Minibinder variants against UPF0235 protein EOO59_01235

The target is UPF0235 protein EOO59_01235 from Cytophagales, possibly a single domain of it.

Target sequence: MTLHLHAKPNARRNQLLPGPDGRWTVRLAAPPQAGQANAELLAFLAGVFGVPKRDVQLLSGHAAPFKKVEIRGLSDEAGTQLLARYGP

Starting binder sequence: SPAPGDMTEDERDLVDDILGALPPDDRRPVRRLAEEIARRPADALRTFRRIRRIFEAAIRRKAAAGASEQTLDDVRLALDFMRDFAVDVRRNQ

Predicted structure:
Amino acid sequence: MTLHLHAKPNARRNQLLPGPDGRWTVRLAAPPQAGQANAELLAFLAGVFGVPKRDVQLLSGHAAPFKKVEIRGLSDEAGTQLLARYGP
Amino acid sequence: SPAPGDMTEDERDLVDDILGALPPDDRRPVRRLAEEIARRPADALRTFRRIRRIFEAAIRRKAAAGASEQTLDDVRLALDFMRDFAVDVRRNQ
Repeated sequence: MTLHLHAKPNARRNQLLPGPDGRWTVRLAAPPQAGQANAELLAFLAGVFGVPKRDVQLLSGHAAPFKKVEIRGLSDEAGTQLLARYGP
Repeated sequence: SPAPGDMTEDERDLVDDILGALPPDDRRPVRRLAEEIARRPADALRTFRRIRRIFEAAIRRKAAAGASEQTLDDVRLALDFMRDFAVDVRRNQ
């Protein structure tokens, strides 16, 4: 499963929120520097999807606010059902 | 709903981050076009096509300058978020 995310660092807490047209916003309780927000993002998503950290991979956006993340070991249907729990 | 022509704080944050993917000289023209999308939702997809041309030119210049595929993908993903902004604004008129 692949997610397209708008990552917003320097938040009070980690939060997964719906974004425009089937994309997601992730607020991250980490600064953007030295890969800290990226590490927090991958750890947070591993918890959200119930997969090991090694199954969450940043595909693009290492230095950008728009991220592509792959989540392995999960069907697109199962991932979509889990994401439905994070809607408003 | 916000008044016509107003972007929400979340929409402004999104647009600001999209502009960050562009070279500085392209940011002001694209910001004006994004504001036009908010002002004239019925024309949003036509106005988006003007934004797309600016992004496509920026991608070509970065590729010619030897930018990594990762850097080019960052710009392409930002353009995808801009398209989705235009679609959502048009849909919600």

All structures and outcomes here are model predictions, and none has been checked by experiment.

The first mutant carries Q70L, in binder helix 4, and predicted affinity falls sharply. Gln70 has no lasting contact with the target, yet with leucine there the binder cannot be placed reliably. No lost contact explains this, and the starting design is kept.

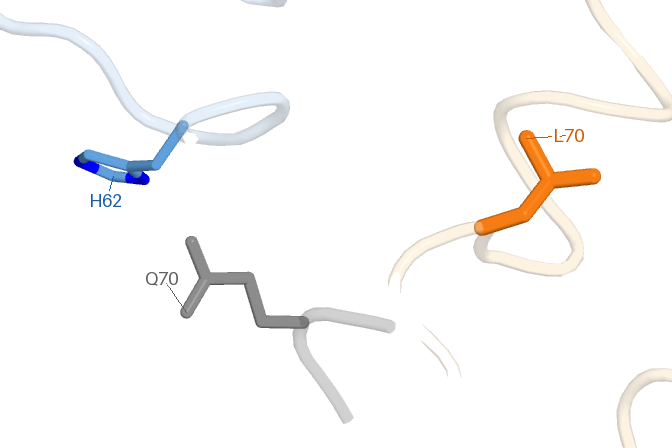
Q70L laid onto the earlier pose near target His62, with the old side chain gray, the new one orange and the target blue. In every panel, a dashed line is a polar contact in that particular model; the text counts only contacts that most of the models share.

L77I/R91M, both in helix 4, comes out far behind in the prediction. Binder Leu77 rests against target His4, Phe66 and Lys67, and binder Arg91 forms a salt bridge with target Asp21. The mutant has no dependable pose. Isoleucine branches closer to the backbone and methionine has no charge, so either swap could be responsible.

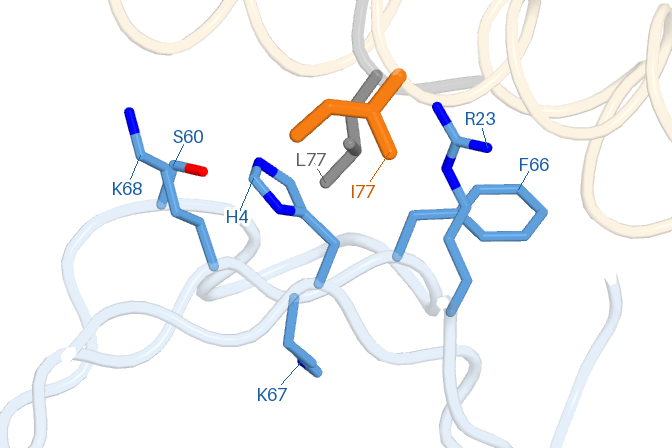
L77I with target His4, Arg23, Ser60, Phe66, Lys67 and Lys68.

With D74V, also in helix 4, predicted affinity rises. Asp74 hydrogen-bonds to the backbone of target Gly61 and touches target Ala64, and valine keeps only the Ala64 contact. Elsewhere, binder Gln70 now meets target Ser60, binder Asp73 forms a salt bridge with target Lys68, and binder Asp80 lies against target Arg23. The gain may come from this small resettling of the helix. The mutant becomes the best design so far.

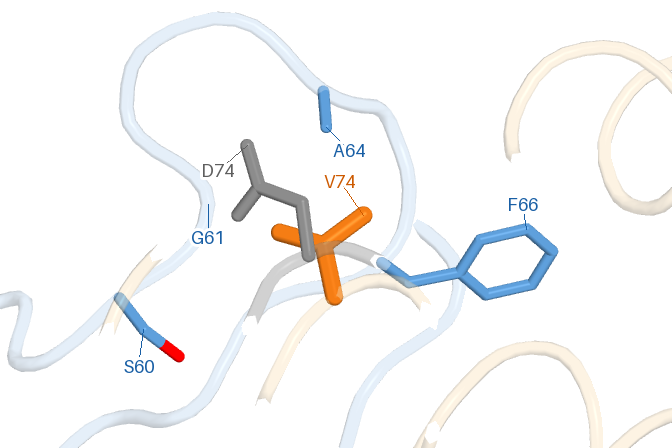
D74V with target Ser60, Gly61, Ala64 and Phe66.

Adding D17P/Q70M makes predicted affinity fall steeply. In binder helix 1, Asp17 hydrogen-bonds to target His6 and sits against His6, Pro65 and Phe66. Binder Gln70 at this stage touches target Ser60 and bonds to the backbone of target Leu59. No clear binding position survives the swaps. Proline removes the carboxylate and probably distorts the helix, but its effect cannot be separated from that of methionine.

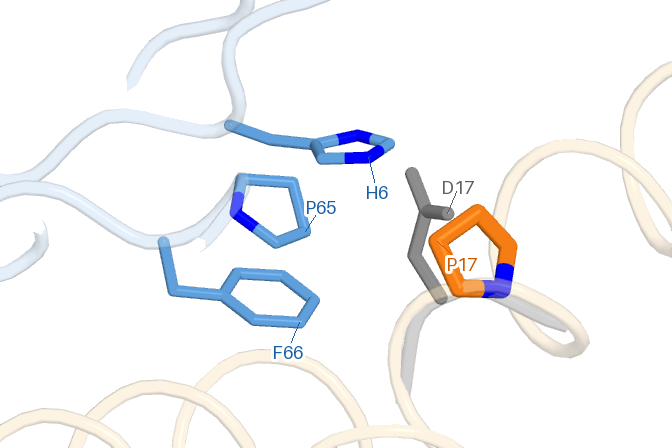
D17P laid onto the earlier pose, with target His6, Pro65 and Phe66.

The F81E mutant lands far behind in the prediction. From helix 4, Phe81 covers a patch formed by target His4, Leu5, His6, Arg23 and Phe66. With glutamate in its place the model finds no convincing complex, probably because a broad aromatic surface gives way to a charge that is costly to bury.

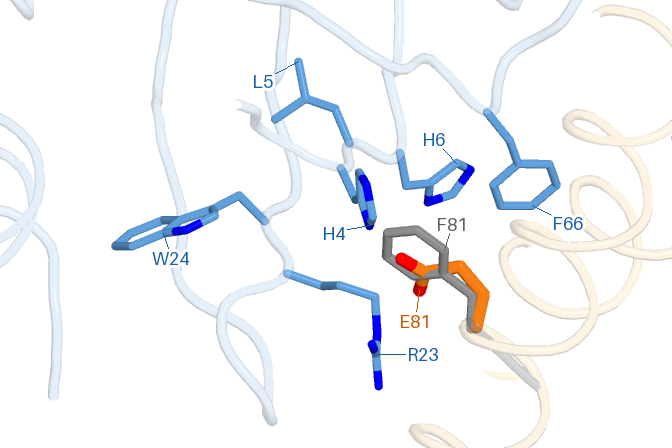
F81E laid onto the earlier pose, with target His4, Leu5, His6, Arg23, Trp24 and Phe66.

One turn along the helix, D84A comes out ahead in the prediction. Binder Asp84 touches target Pro20 and makes a salt bridge with target Arg23, but it also sits close to the negative charge of target Asp21. Alanine fits against Pro20 and Arg23 without that repulsion, a relief that seems to outweigh the lost bridge. Among other shifts, binder Leu14 gains contact with Pro20, and binder Asp73 takes over from Gln70 at target Ser60. The best design so far now carries D74V/D84A.

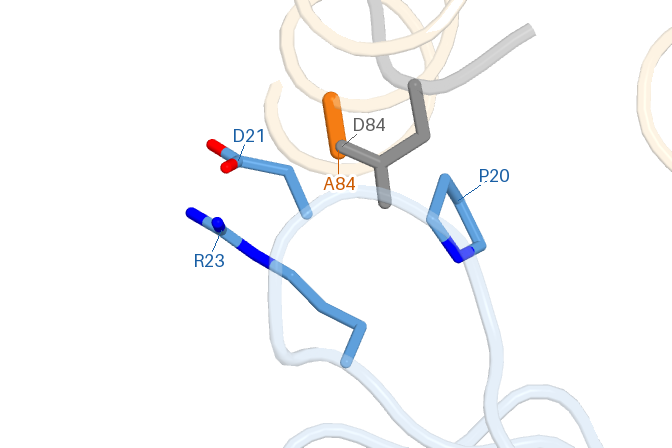
D84A with target Pro20, Asp21 and Arg23.

Predicted affinity falls a long way with G66E. Gly66 lies in a binder loop with no regular target partner, yet the mutant loses any reliable pose. Contacts do not account for this, although the loop may need a backbone shape that glycine adopts more easily.

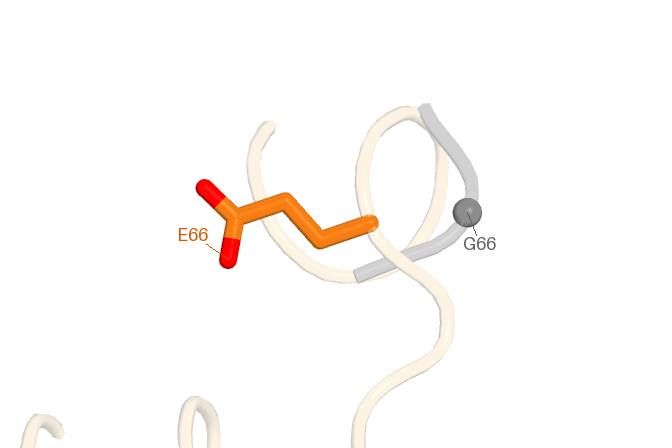
G66E laid onto the earlier pose, with no target residue close enough to draw.

R90Y, in helix 4, leaves predicted affinity about the same. Neither arginine nor tyrosine engages the target consistently here. Binder Asp73 loses its hold on target Ser60, and binder Asp88 no longer presses against target Asp21, at no evident cost. The swap is not carried forward.

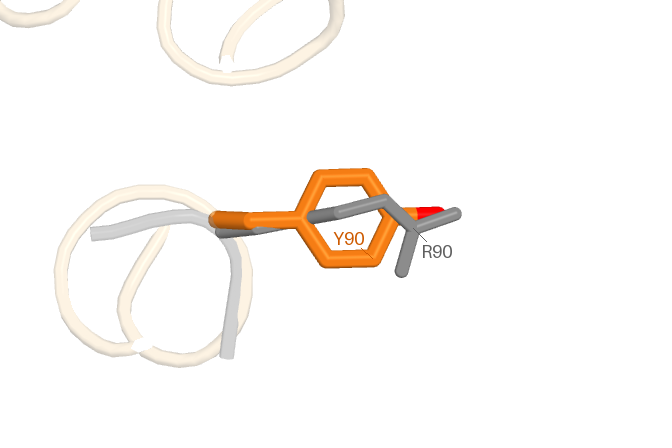
R90Y, with no target residue close enough to draw.

Combined as G66E/R90Y, these swaps come out far behind in the prediction. Neither original residue has a stable target contact, and the mutant has no trustworthy placement. Since G66E alone behaves the same way and R90Y alone is neutral, the loop swap is the likely cause.

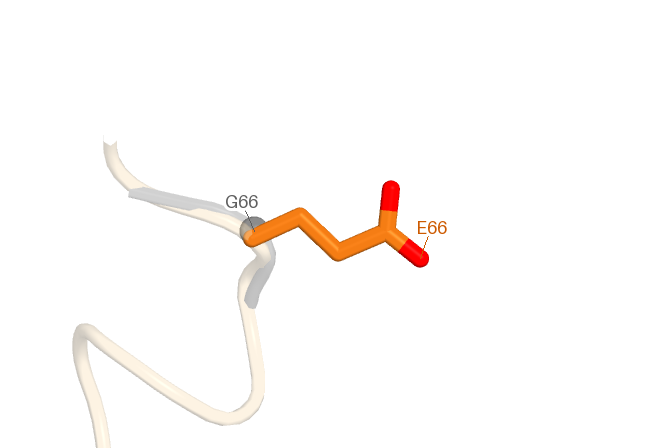
G66E from the double mutant laid onto the earlier pose, with no target residue within drawing range.

For I18W/A78M, predicted affinity falls heavily. Binder Ile18 in helix 1 and Ala78 in helix 4 both lean on target Phe66, and with larger side chains at both sites the binder does not dock convincingly. Crowding around that ring is plausible, though neither swap is tested alone.

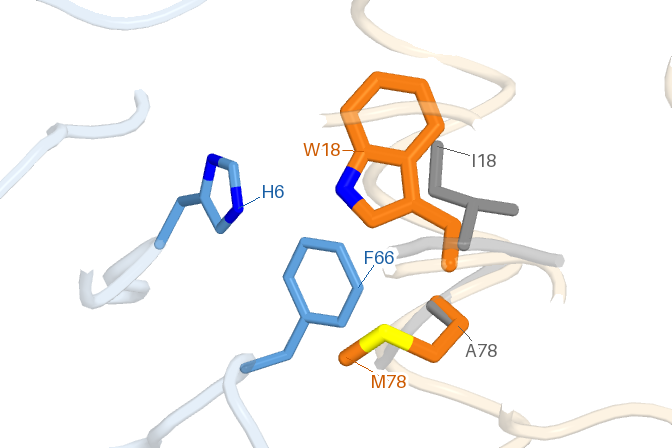
I18W/A78M laid onto the earlier pose, with target His6 and Phe66.

The prediction puts D80T/F81L, in helix 4, far behind the best design so far. Binder Asp80 hydrogen-bonds to target His4 and pairs with target Arg23, while Phe81 covers its patch, now including target Pro20. The mutant adopts a different pose, in which Thr80 bonds to the backbone of the target's Ala84 and Leu81 meets target Leu17, Pro18 and Tyr86. The move suggests that the original pair helps hold the binder at its site.

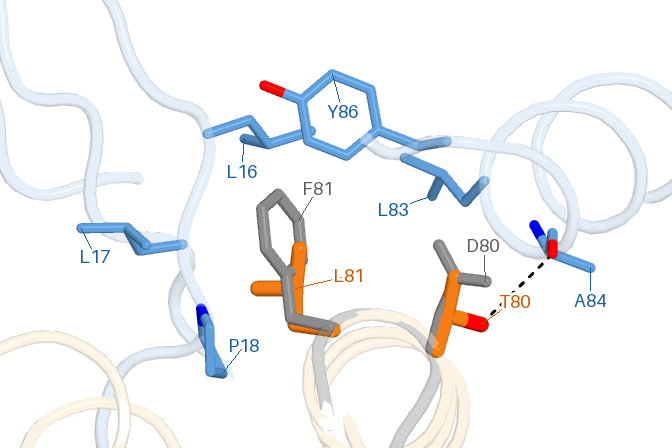
D80T/F81L with the old binder laid onto the new pose, beside target Leu16, Leu17, Pro18, Leu83, Ala84 and Tyr86.

With the single swap D80N, predicted affinity falls sharply. The links from binder Asp80 to target His4 and Arg23 give way to an uncertain pose. Asparagine is similar in size and can still hydrogen-bond, which points to the negative charge facing Arg23 as the important feature.

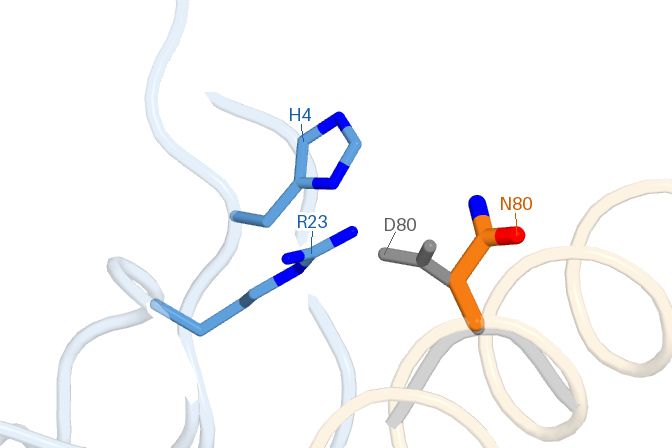
D80N laid onto the earlier pose, with target His4 and Arg23.

D16N/V74D comes out ahead in the prediction. Position 16, in binder helix 1, has no persistent target contact as either residue. The restored Asp74 keeps the contact with target Ala64 and regains its bond to the Gly61 backbone. Binder Asp13 settles against target Lys8, while binder Asp73 lets go of target Ser60 and Lys68. Valine was favored at 74 earlier, so either the preference depends on the surrounding sequence or D16N supplies the gain, and this mutant cannot tell which. The best design so far is now the start plus D16N/D84A.

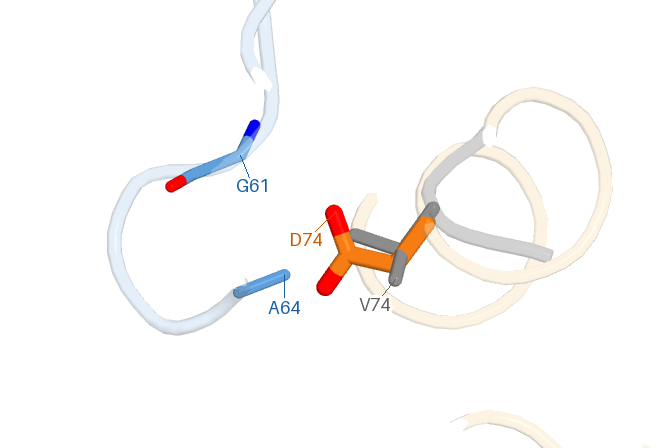
V74D with target Gly61 and Ala64.

Predicted affinity falls with L77I/R83Y, both in helix 4. Leu77 reaches target His4, Phe66, Lys67 and Lys68, whereas isoleucine reaches only Phe66. Binder Arg83 sits near the like charge of target Arg23, and tyrosine removes that pairing without forming a lasting contact. The thinner packing at 77 is the likelier cause, though the swaps are not separated.

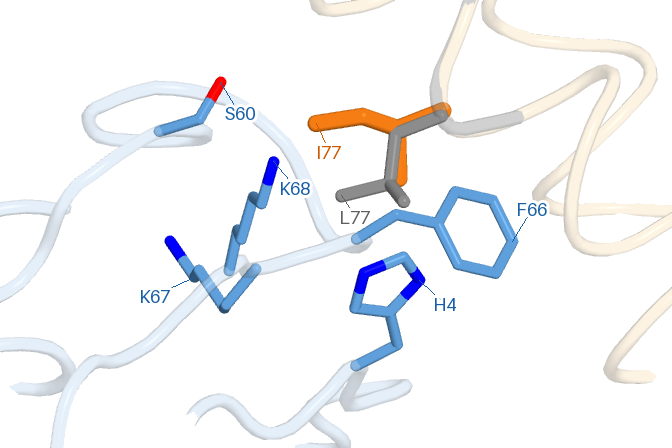
L77I with target His4, Ser60, Phe66, Lys67 and Lys68.

The D80E/A84D mutant ends up far behind in the prediction. Glu80 keeps the bonds that aspartate makes to target His4 and Arg23. At binder position 84, aspartate regains the Arg23 salt bridge, but gives up alanine's contact with target Pro20 and again puts a negative charge beside target Asp21. That repulsion would fit the earlier D84A result, although the longer side chain at 80 may also contribute.

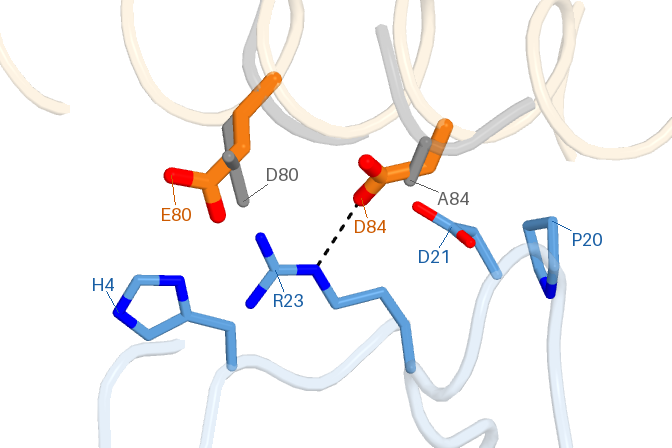
D80E/A84D with target His4, Pro20, Asp21 and Arg23.

D88H/R90Y, near the end of helix 4, comes out about level in the prediction. Histidine keeps the contact of binder Asp88 with target Pro20 but loses its hydrogen bond to the backbone of target Asp21, and position 90 still has no steady partner. That bond appears dispensable here. Neither swap is kept.

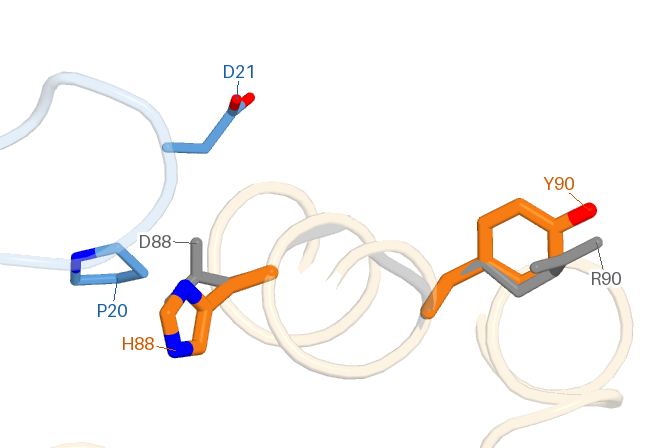
D88H/R90Y with target Pro20 and Asp21.

With G20K, in binder helix 1, predicted affinity is essentially unchanged. Neither glycine nor lysine holds a contact with the target, which fits the neutral result, and the swap is left out.

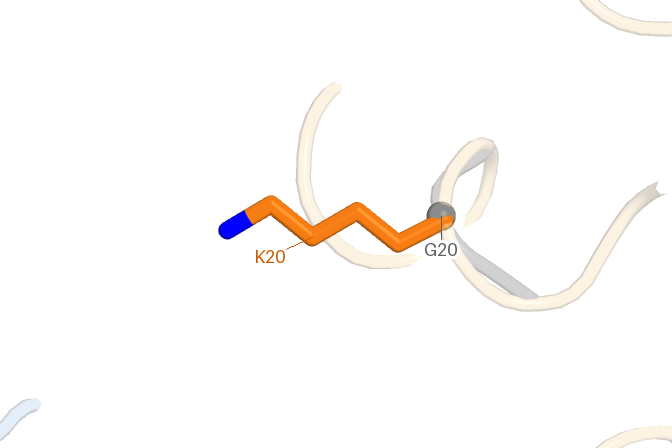
G20K, with no target residue close enough to draw.

The best design overall differs from the start by D16N/D84A. It comes out far ahead of the start in the prediction, and its interface is modelled with confidence.

Final sequence: SPAPGDMTEDERDLVNDILGALPPDDRRPVRRLAEEIARRPADALRTFRRIRRIFEAAIRRKAAAGASEQTLDDVRLALDFMRAFAVDVRRNQ

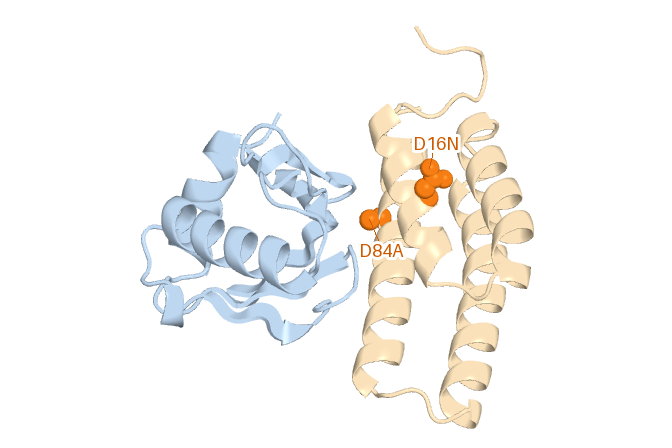
The whole final complex, with the target pale blue, the binder pale orange and the D16N/D84A side chains as orange spheres.

The predictions favor a binder that lays helices 1 and 4 across the target's strands, with a nonpolar core around target Phe66, His4 and His6. On the binder, that means an aromatic Phe81, a leucine at 77, a small Ala78, and aliphatic Leu14 and Ile18. Around this core, the preferred design sets binder Asp80 against target His4 and Arg23, and binder Asp17 against target His6. It also keeps salt bridges from binder Asp10 to target Lys8 and Arg27, binder Asp13 to Lys8, and binder Arg91 to target Asp21, though none is tested alone. Binder position 84 does better with small, neutral alanine, while 74 accommodates either aspartate or valine.

The predictions argue against an acid at binder position 84 beside target Asp21, glutamate at 81, and loss of the charge at 80. Paired swaps also cast doubt on added bulk around target Phe66, isoleucine at binder position 77 and proline at 17. Binder positions 20, 88 and 90 tolerate the swaps tried, but a lack of target contact does not make a position free to change, since both G66E and Q70L carry large predicted costs.